Researcher: The target is a DUF3887 domain-containing protein from the Bacteroidota/Chlorobiota group.

Target sequence: MKKLNLILGLIIFSAFFANTKAQTTKEALTQVLEFSKAKKFAEAAPLIAYDGTDETKKFKAAFNAKDENDLNSVKRICKKIKALVDISDSYEIGAQTEIEKDGIKWFVTEVGFKSGNQSLKTVFSFVKINDKFLLGDVD

Starting nanobody, numbered sequentially along the chain: QVQLVESGGGLVQSGDSLRLSCTASGRTFRIYAGGWYRQAPGKRRELVADIKILGITNYADSVKGRFTISRDNTKDTVYLQMNSLKPEDTAVYYCNAAWGLASPPYWGKGTQVTVSS

Backbone model:
């Protein structure tokens, strides 16, 4: 049974990765929300697109959790996101759309943060780098 | 090290147009987000318009249809086109800009706009 379960898991896992649109943007967004809520900044860093002072890395790599300046940047971003999660009872992740701007393809998702009968809409925008979705904007 | 310099302010008459410019100097960074704020005497600084990395713009209700924000990253400049100016638009106009999601905003020193009746 263990051998069969492993093979089935690997097949499902491989097929799931081949379909990056359905699985990766929503999954990446969920992980960023959860790591931000939990203040797991080092775990969030590889999910966030670098946009610091090194132009050679801007929107081309993730933040590096081992770099102190990068980790501080991630901490600031995650604190903004944590504030949204903390004021809400639940959130709904909307449909993904795609926008091209200045030679960069953006994968854009609206999240509704709900508290009672009120909802705050926030837009999370991702870039795709090496088959991974990295957060690049929160509006 | 990075400085924001506003220009284009001045004294004009009601109904006139002005174009404010805000240019980043020191380093040639792509402006991630830019905005214009204003402060009249005795009032708090208020948002006039902003523009985000994807080009989405927001405007205060009092300026919608009259003011237009734009950005030219080849010149590291954010613009505010102000049409149909009113005496109520009299204020010091400040730009801000950020160059990353984690970046604190940088602020200019402001430029005076005075609209006479």
């Amino acid at each position: 049974m263990k051998k069969l379960n492993l093979i089935l898991g690997l097949i499902i896992f491989s097929a799931f990765f081949a379909n990056t649109k359905a699985q990766t943007t929503k999954e990446a967004l969920t992980q960023v929300l959860e790591f931000s809520k939990a203040k797991k900044f080092a775990e969030a860093a590889p999910l966030i697109a670098y946009d610091g002072t090194d132009e050679t890395k801007k929107f081309k790599a993730a933040f590096n959790a081992k770099d102190e300046n990068d980790l501080n940047s991630v901490k600031r971003i995650c604190k903004k996101i944590k504030a949204l999660v903390d004021i809400s009872d639940s959130y709904e992740i909307g449909a993904q759309t795609e926008i091209e701007k200045d030679g960069i393809k953006w994968f854009v998702t609206e999240v509704g943060f709900k508290s009672g009968n009120q909802s705050l809409k926030t837009v999370f925008s991702f870039v795709k780098i090496n088959d991974k979705f990295l957060l690049g904007d929160v509006d | 090290q990075v400085q924001l310099v506003e220009s284009g302010g001045g004294l004009v008459q009601s109904g006139d147009s002005l174009r404010l410019s805000c240019t980043a100097s020191g380093r040639t960074f792509r402006i991630y987000a830019g905005g214009w704020y204003r402060q009249a005497p005795g009032k708090r600084r208020e948002l006039v318009a902003d523009i985000k990395i994807l080009g989405i713009t927001n405007y205060a209700d009092s300026v919608k249809g009259r003011f237009t924000i734009s950005r030219d990253n080849t010149k590291d400049t954010v613009y505010l086109q102000m049409n149909s100016l009113k005496p109520e638009d009299t204020a010091v106009y400040y730009c801000n800009a950020a160059w990353g999601l984690a970046s604190p905003p940088y602020w200019g020193k402001g430029t005076q706009v005075t609209v006479s009746s």

Modeller: Every structure and binding effect discussed here is computed, not measured.

Researcher: What does Y32R/I53F do to the binder?

Modeller: Y32, in CDR1, rests on the target's F59 and D137 and hydrogen-bonds to D137. I53, in CDR2, touches the target's F59, W106 and D137. The candidate outperforms the start in silico and becomes the running best. R32 forms salt bridges with the target's D51 and D137 and a hydrogen bond to its G136 backbone, while F53 keeps isoleucine's partners. The binder's W99 loses a backbone hydrogen bond to the target's K58. Charge pairing and aromatic packing could both help, but their effects cannot be separated.

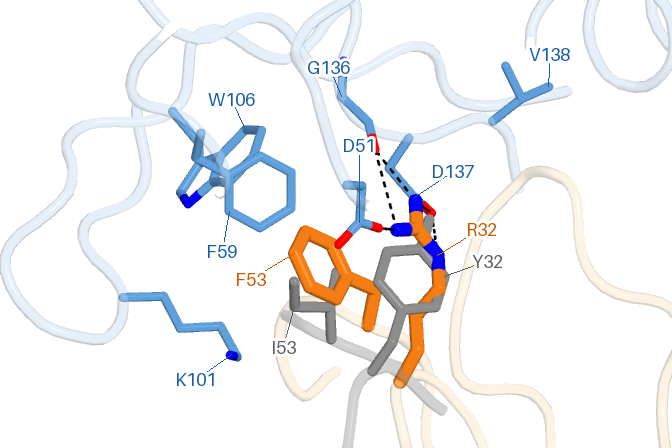
Y32R/I53F, with old side chains in gray, new ones in orange, and target residues including D51, F59, W106 and D137 in blue. Here and below, any dashes link polar atoms that lie close in one sampled model; the text follows the consensus of the predictions, so the two can differ.

Researcher: And A102Y, in CDR3?

Modeller: A102 sits against the target's helical S73 and I77, its backbone hydrogen-bonded to R76. The edit comes out behind in the prediction and is dropped. Tyrosine touches R76 and I77, but that hydrogen bond disappears, as does the one from the binder's L101 to the target's K80. The ring probably keeps the loop from settling against the helix.

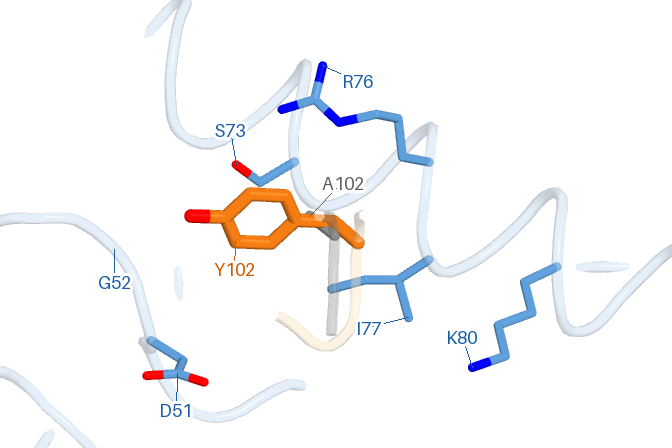
A102Y with the target's S73, R76, I77 and K80.

Researcher: What about L54V, in CDR2?

Modeller: L54 leans on the target's K101 and W106. Valine is expected to enhance affinity, so it joins the running best. It nestles against the target's I99, W106 and V108. The binder's F53 now reaches the target's K101, and both K52 and F53 gain hydrogen bonds involving backbone with the target's D139. The shorter side chain seems to let the loop seat more closely on the strands.

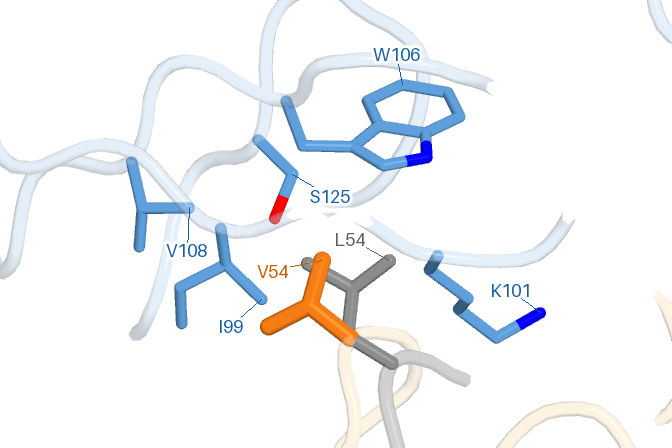
L54V with the target's I99, K101, W106 and V108.

Researcher: How does R32F/K52L fare?

Modeller: R32 pairs with the target's D51 and D137. K52, in CDR2, lies along the target's V123 and D139 and hydrogen-bonds to the D139 backbone. By the model, this candidate is far less likely to bind, and it is discarded. No reliable bound structure emerges. Removing positive charges beside aspartates is a plausible cause, though neither edit can be singled out.

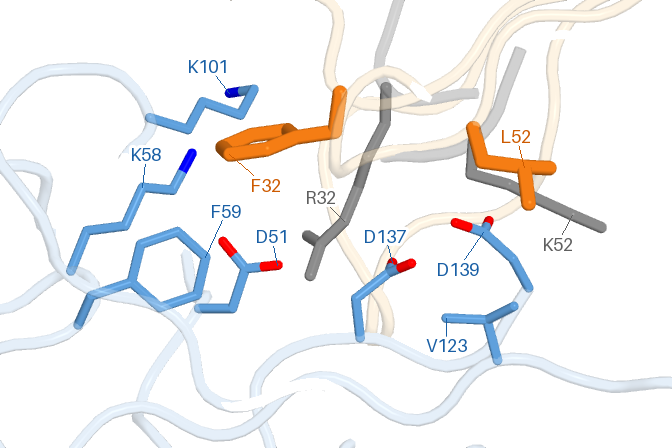
R32F/K52L with the target's D51, V123, D137 and D139.

Researcher: What happens with S103N/P105D?

Modeller: Neither CDR3 residue has a lasting contact with the target. The pair comes out ahead in the prediction and is carried forward. N103 makes a backbone hydrogen bond to the target's K80, D105 stays clear, and the binder's R32 gives up its bridge to D137. The new bond may steady the loop, but the contacts don't settle which edit matters.

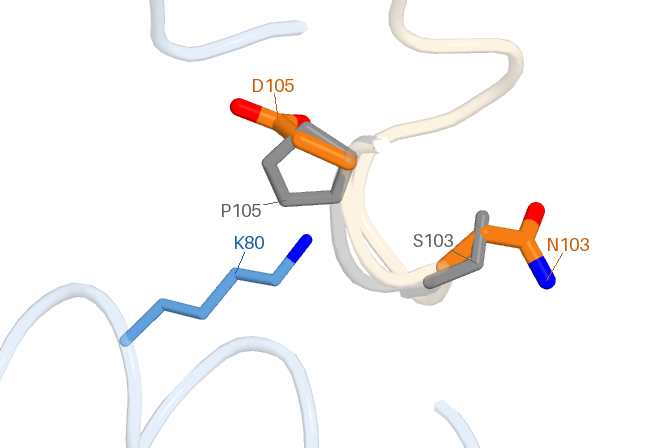
S103N/P105D with the target's K80.

Researcher: And F53V/I56V, both in CDR2?

Modeller: F53 contacts the target's F59, K101, W106 and D137, with a backbone hydrogen bond to D139. I56 touches the target's I99. The candidate underperforms badly in silico and is not kept. V53 retains only W106 and D137, V56 just grazes I99, and the binder shifts. New salt bridges, from its K52 and framework R71 to the target's D139 and D102 respectively, apparently cannot make up for the lost packing.

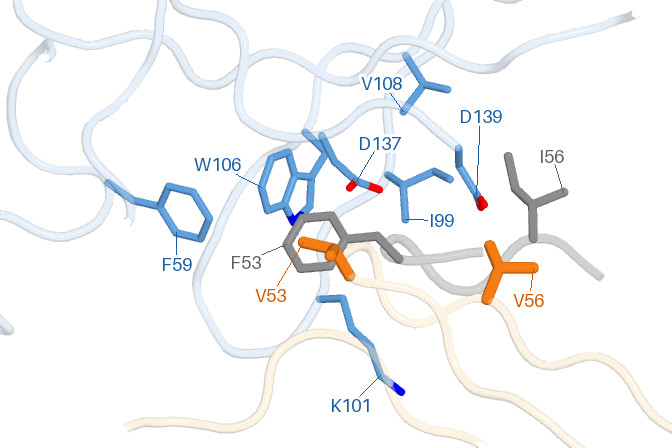
F53V/I56V with the target's F59, I99, W106 and D137.

Researcher: What of R32F/F53P?

Modeller: R32 now bridges to the target's D51 and rests on F59, close to the like-charged K58. F53 lies against the target's F59 and W106. These edits are expected to reduce affinity sharply and are set aside. The model cannot place the binder with confidence, perhaps because a charge pair and an aromatic contact go together. Proline also restricts the backbone.

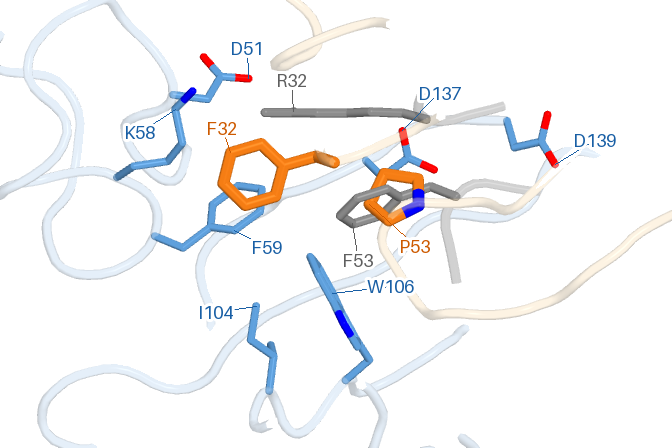
R32F/F53P with the target's D51, F59, W106 and D137.

Researcher: And R32L alone?

Modeller: This replaces the same partner of the target's D51 and F59. It comes out behind in the prediction, so arginine stays. Leucine makes no persistent contact. That suggests the position needs reach and a polar tip, which a short hydrophobic side chain lacks.

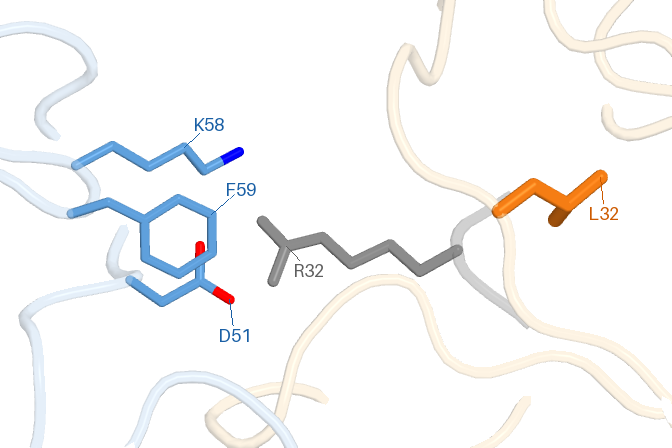
R32L with the target's D51, K58 and F59.

Researcher: How about R30Y/K52Q/F53H?

Modeller: R30, in CDR1, has no stable contact, while K52 and F53 both engage the target's D139, and F53 also meets W106. The candidate is much less likely to bind, by the model, and is dropped. Its position on the target is uncertain. Losing lysine's charge and putting a more polar ring at 53 could each contribute.

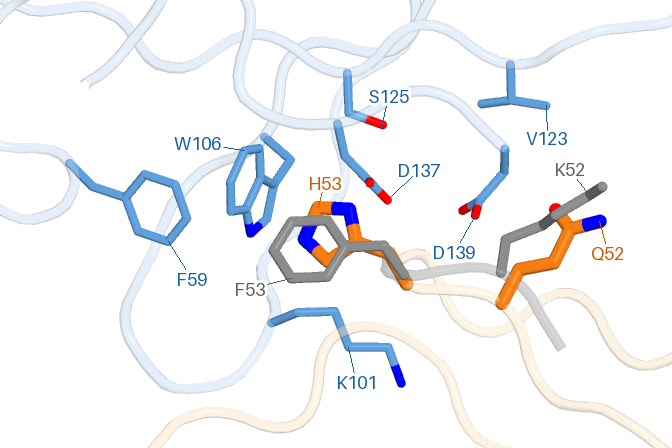
The K52Q and F53H edits with the target's F59, W106, V123 and D139.

Researcher: What does F53P/A102R give?

Modeller: F53 lies on the target's strands at W106, and A102 on its helix at S73 and I77. The pair falls far behind in the prediction and is discarded, with no dependable complex to inspect. Arginine would bring bulk and positive charge near the target's R76, but losing the ring at 53 might alone account for the result.

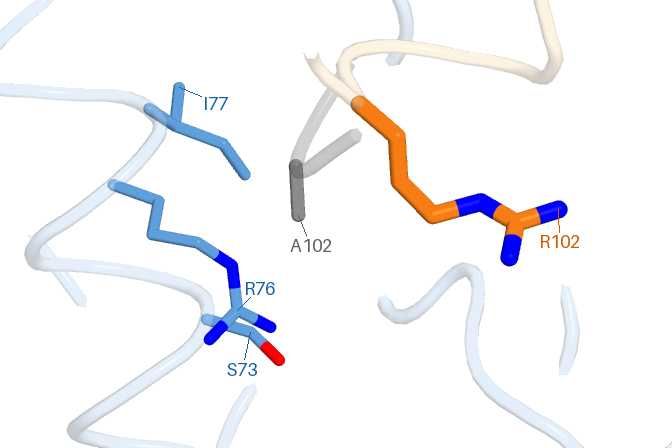
The A102R edit with the target's S73, R76 and I77.

Researcher: And T57I/A98G/W99F?

Modeller: T57 is in CDR2, the others are in CDR3, and none holds a regular contact with the target. This candidate outperforms the running best in silico and replaces it. The new residues make no regular contacts either, so the interface doesn't explain the gain. An effect on loop shape is possible.

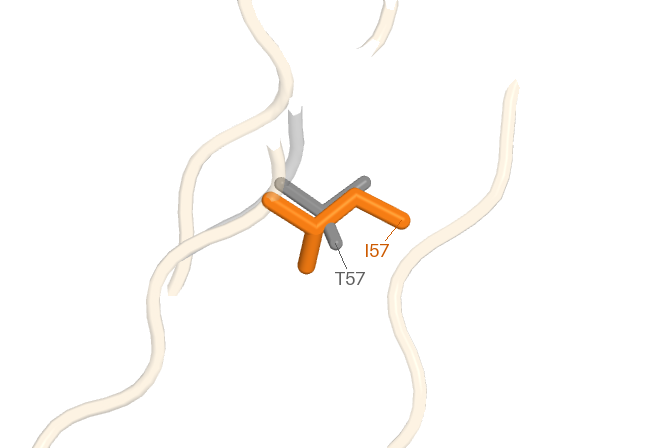
The T57I edit, with no target residue near enough to draw.

Researcher: What about I31S/F53P/V54F?

Modeller: I31, in CDR1, has no consistent partner. F53 and V54 share the target's W106, with V54 also on I99 and V108. A large drop in affinity is predicted, so the edits are left out. No convincing binding arrangement appears. A ring at 54 may be too bulky to stand in for the one removed at 53, though this is conjecture.

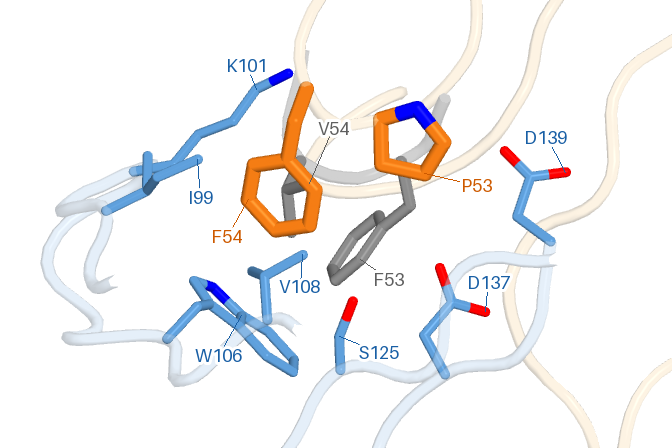
The F53P and V54F edits with the target's I99, W106 and V108.

Researcher: And F53P/V54L?

Modeller: These replace the same CDR2 pair around the target's W106. The candidate underperforms by a wide margin in silico and is not adopted. P53 touches only the target's D137, and L54 returns to K101 and W106, leaving I99 and V108. The binder's A33 and K52 also lose packing on the target's D139 and V123 respectively. The loop appears to lose its close fit.

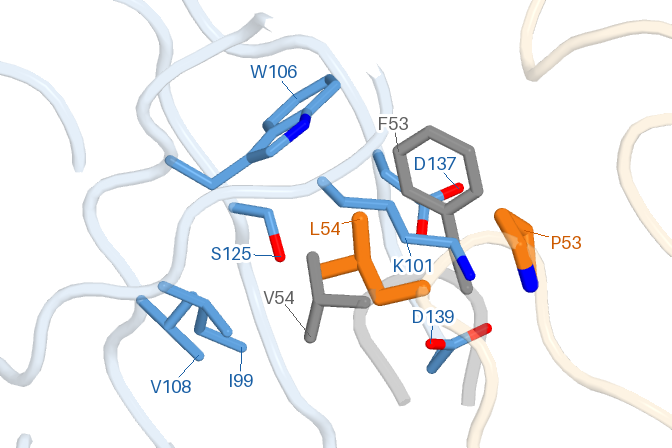
F53P/V54L with the target's I99, K101, W106, V108 and D137.

Researcher: What does G100K do in CDR3?

Modeller: G100 only brushes the target's D51, K80 and D137. Predicted affinity is about unchanged, and the running best stands. K100 forms salt bridges with the target's D51 and E55 and a hydrogen bond to its G52 backbone, but lies near its K58. The binder's R32 leaves D51 and F59 for D137, approaching the target's K80. The gains seem to be offset by displaced contacts and nearby like charges.

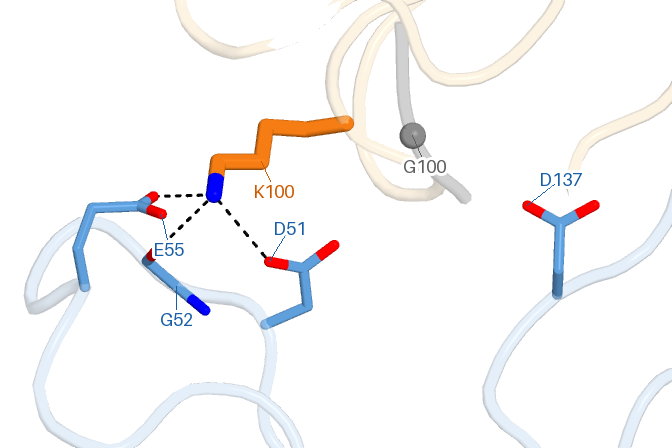
G100K with the target's D51, G52, E55 and D137.

Researcher: How does A33N/F53R do?

Modeller: A33, in CDR1, sits against the target's D139, and F53 spans its F59, K101, W106 and D137. The model makes this candidate far less likely to bind, and it is dropped. N33 hardly reaches D139. R53 keeps W106, D137 and the backbone bond to D139 but loses F59 and K101, and the binder's R32 swings from D51 to D137. Poorer packing is a likely cause, to which either edit could contribute.

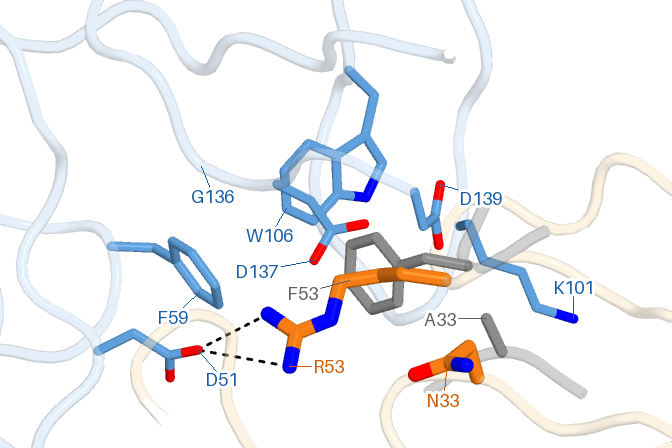
A33N/F53R with the target's F59, W106, D137 and D139.

Researcher: And R32K/F53W?

Modeller: R32 bridges to the target's D51, and both R32 and F53 touch its F59. The pair comes out behind in the prediction and is not kept. K32 preserves the bridge. W53 packs against the target's K101, W106 and D137, with backbone hydrogen bonds to K101 and D139. Neither touches F59, which may be why such conservative edits fall short.

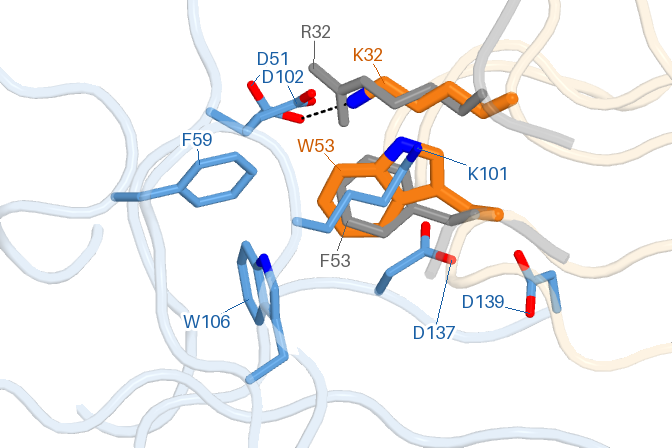
R32K/F53W with the target's D51, F59, K101 and W106.

Researcher: Which design is best overall?

Modeller: The one carrying Y32R/I53F/L54V/T57I/A98G/W99F/S103N/P105D. It far outperforms the start in silico, and its interface is predicted with confidence.

Its sequence is: QVQLVESGGGLVQSGDSLRLSCTASGRTFRIRAGGWYRQAPGKRRELVADIKFVGIINYADSVKGRFTISRDNTKDTVYLQMNSLKPEDTAVYYCNAGFGLANPDYWGKGTQVTVSS

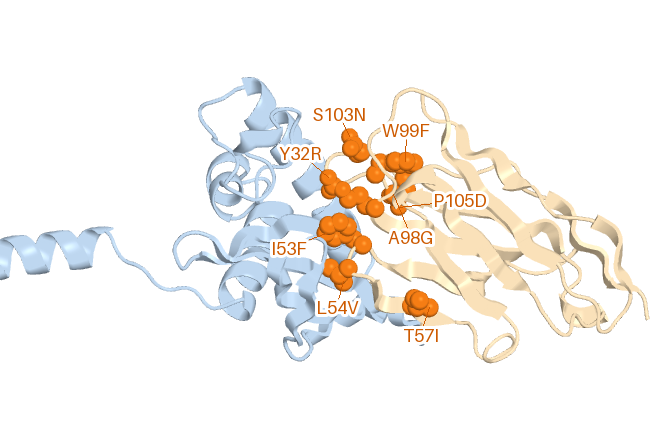
The final complex, with the target in pale blue, the binder in pale orange and side chains that differ from the start as orange spheres.

Researcher: So what does this target want from a binder?

Modeller: The predictions favor a long, positive side chain at binder position 32, with arginine reaching the target's D51 and F59. They favor phenylalanine at 53, against the target's F59 and W106. Every replacement of it fares worse, though always alongside other edits. Compact valine suits 54, on the target's I99, W106 and V108, while the binder's A33, K52 and I56 complete the fit around the target's D139, V123 and I99.

In CDR3, hydrophobic L101 rests on the target's I77, L135 and V138, small A102 fits against the helix, and backbone hydrogen bonds from positions 101 to 103 hold the target's R76 and K80.

The predictions argue against hydrophobic replacements at 32, losing the phenyl ring at 53, and extra bulk at 54 or 102. An added charge pair, as at 100, may bring nothing when it displaces an existing one.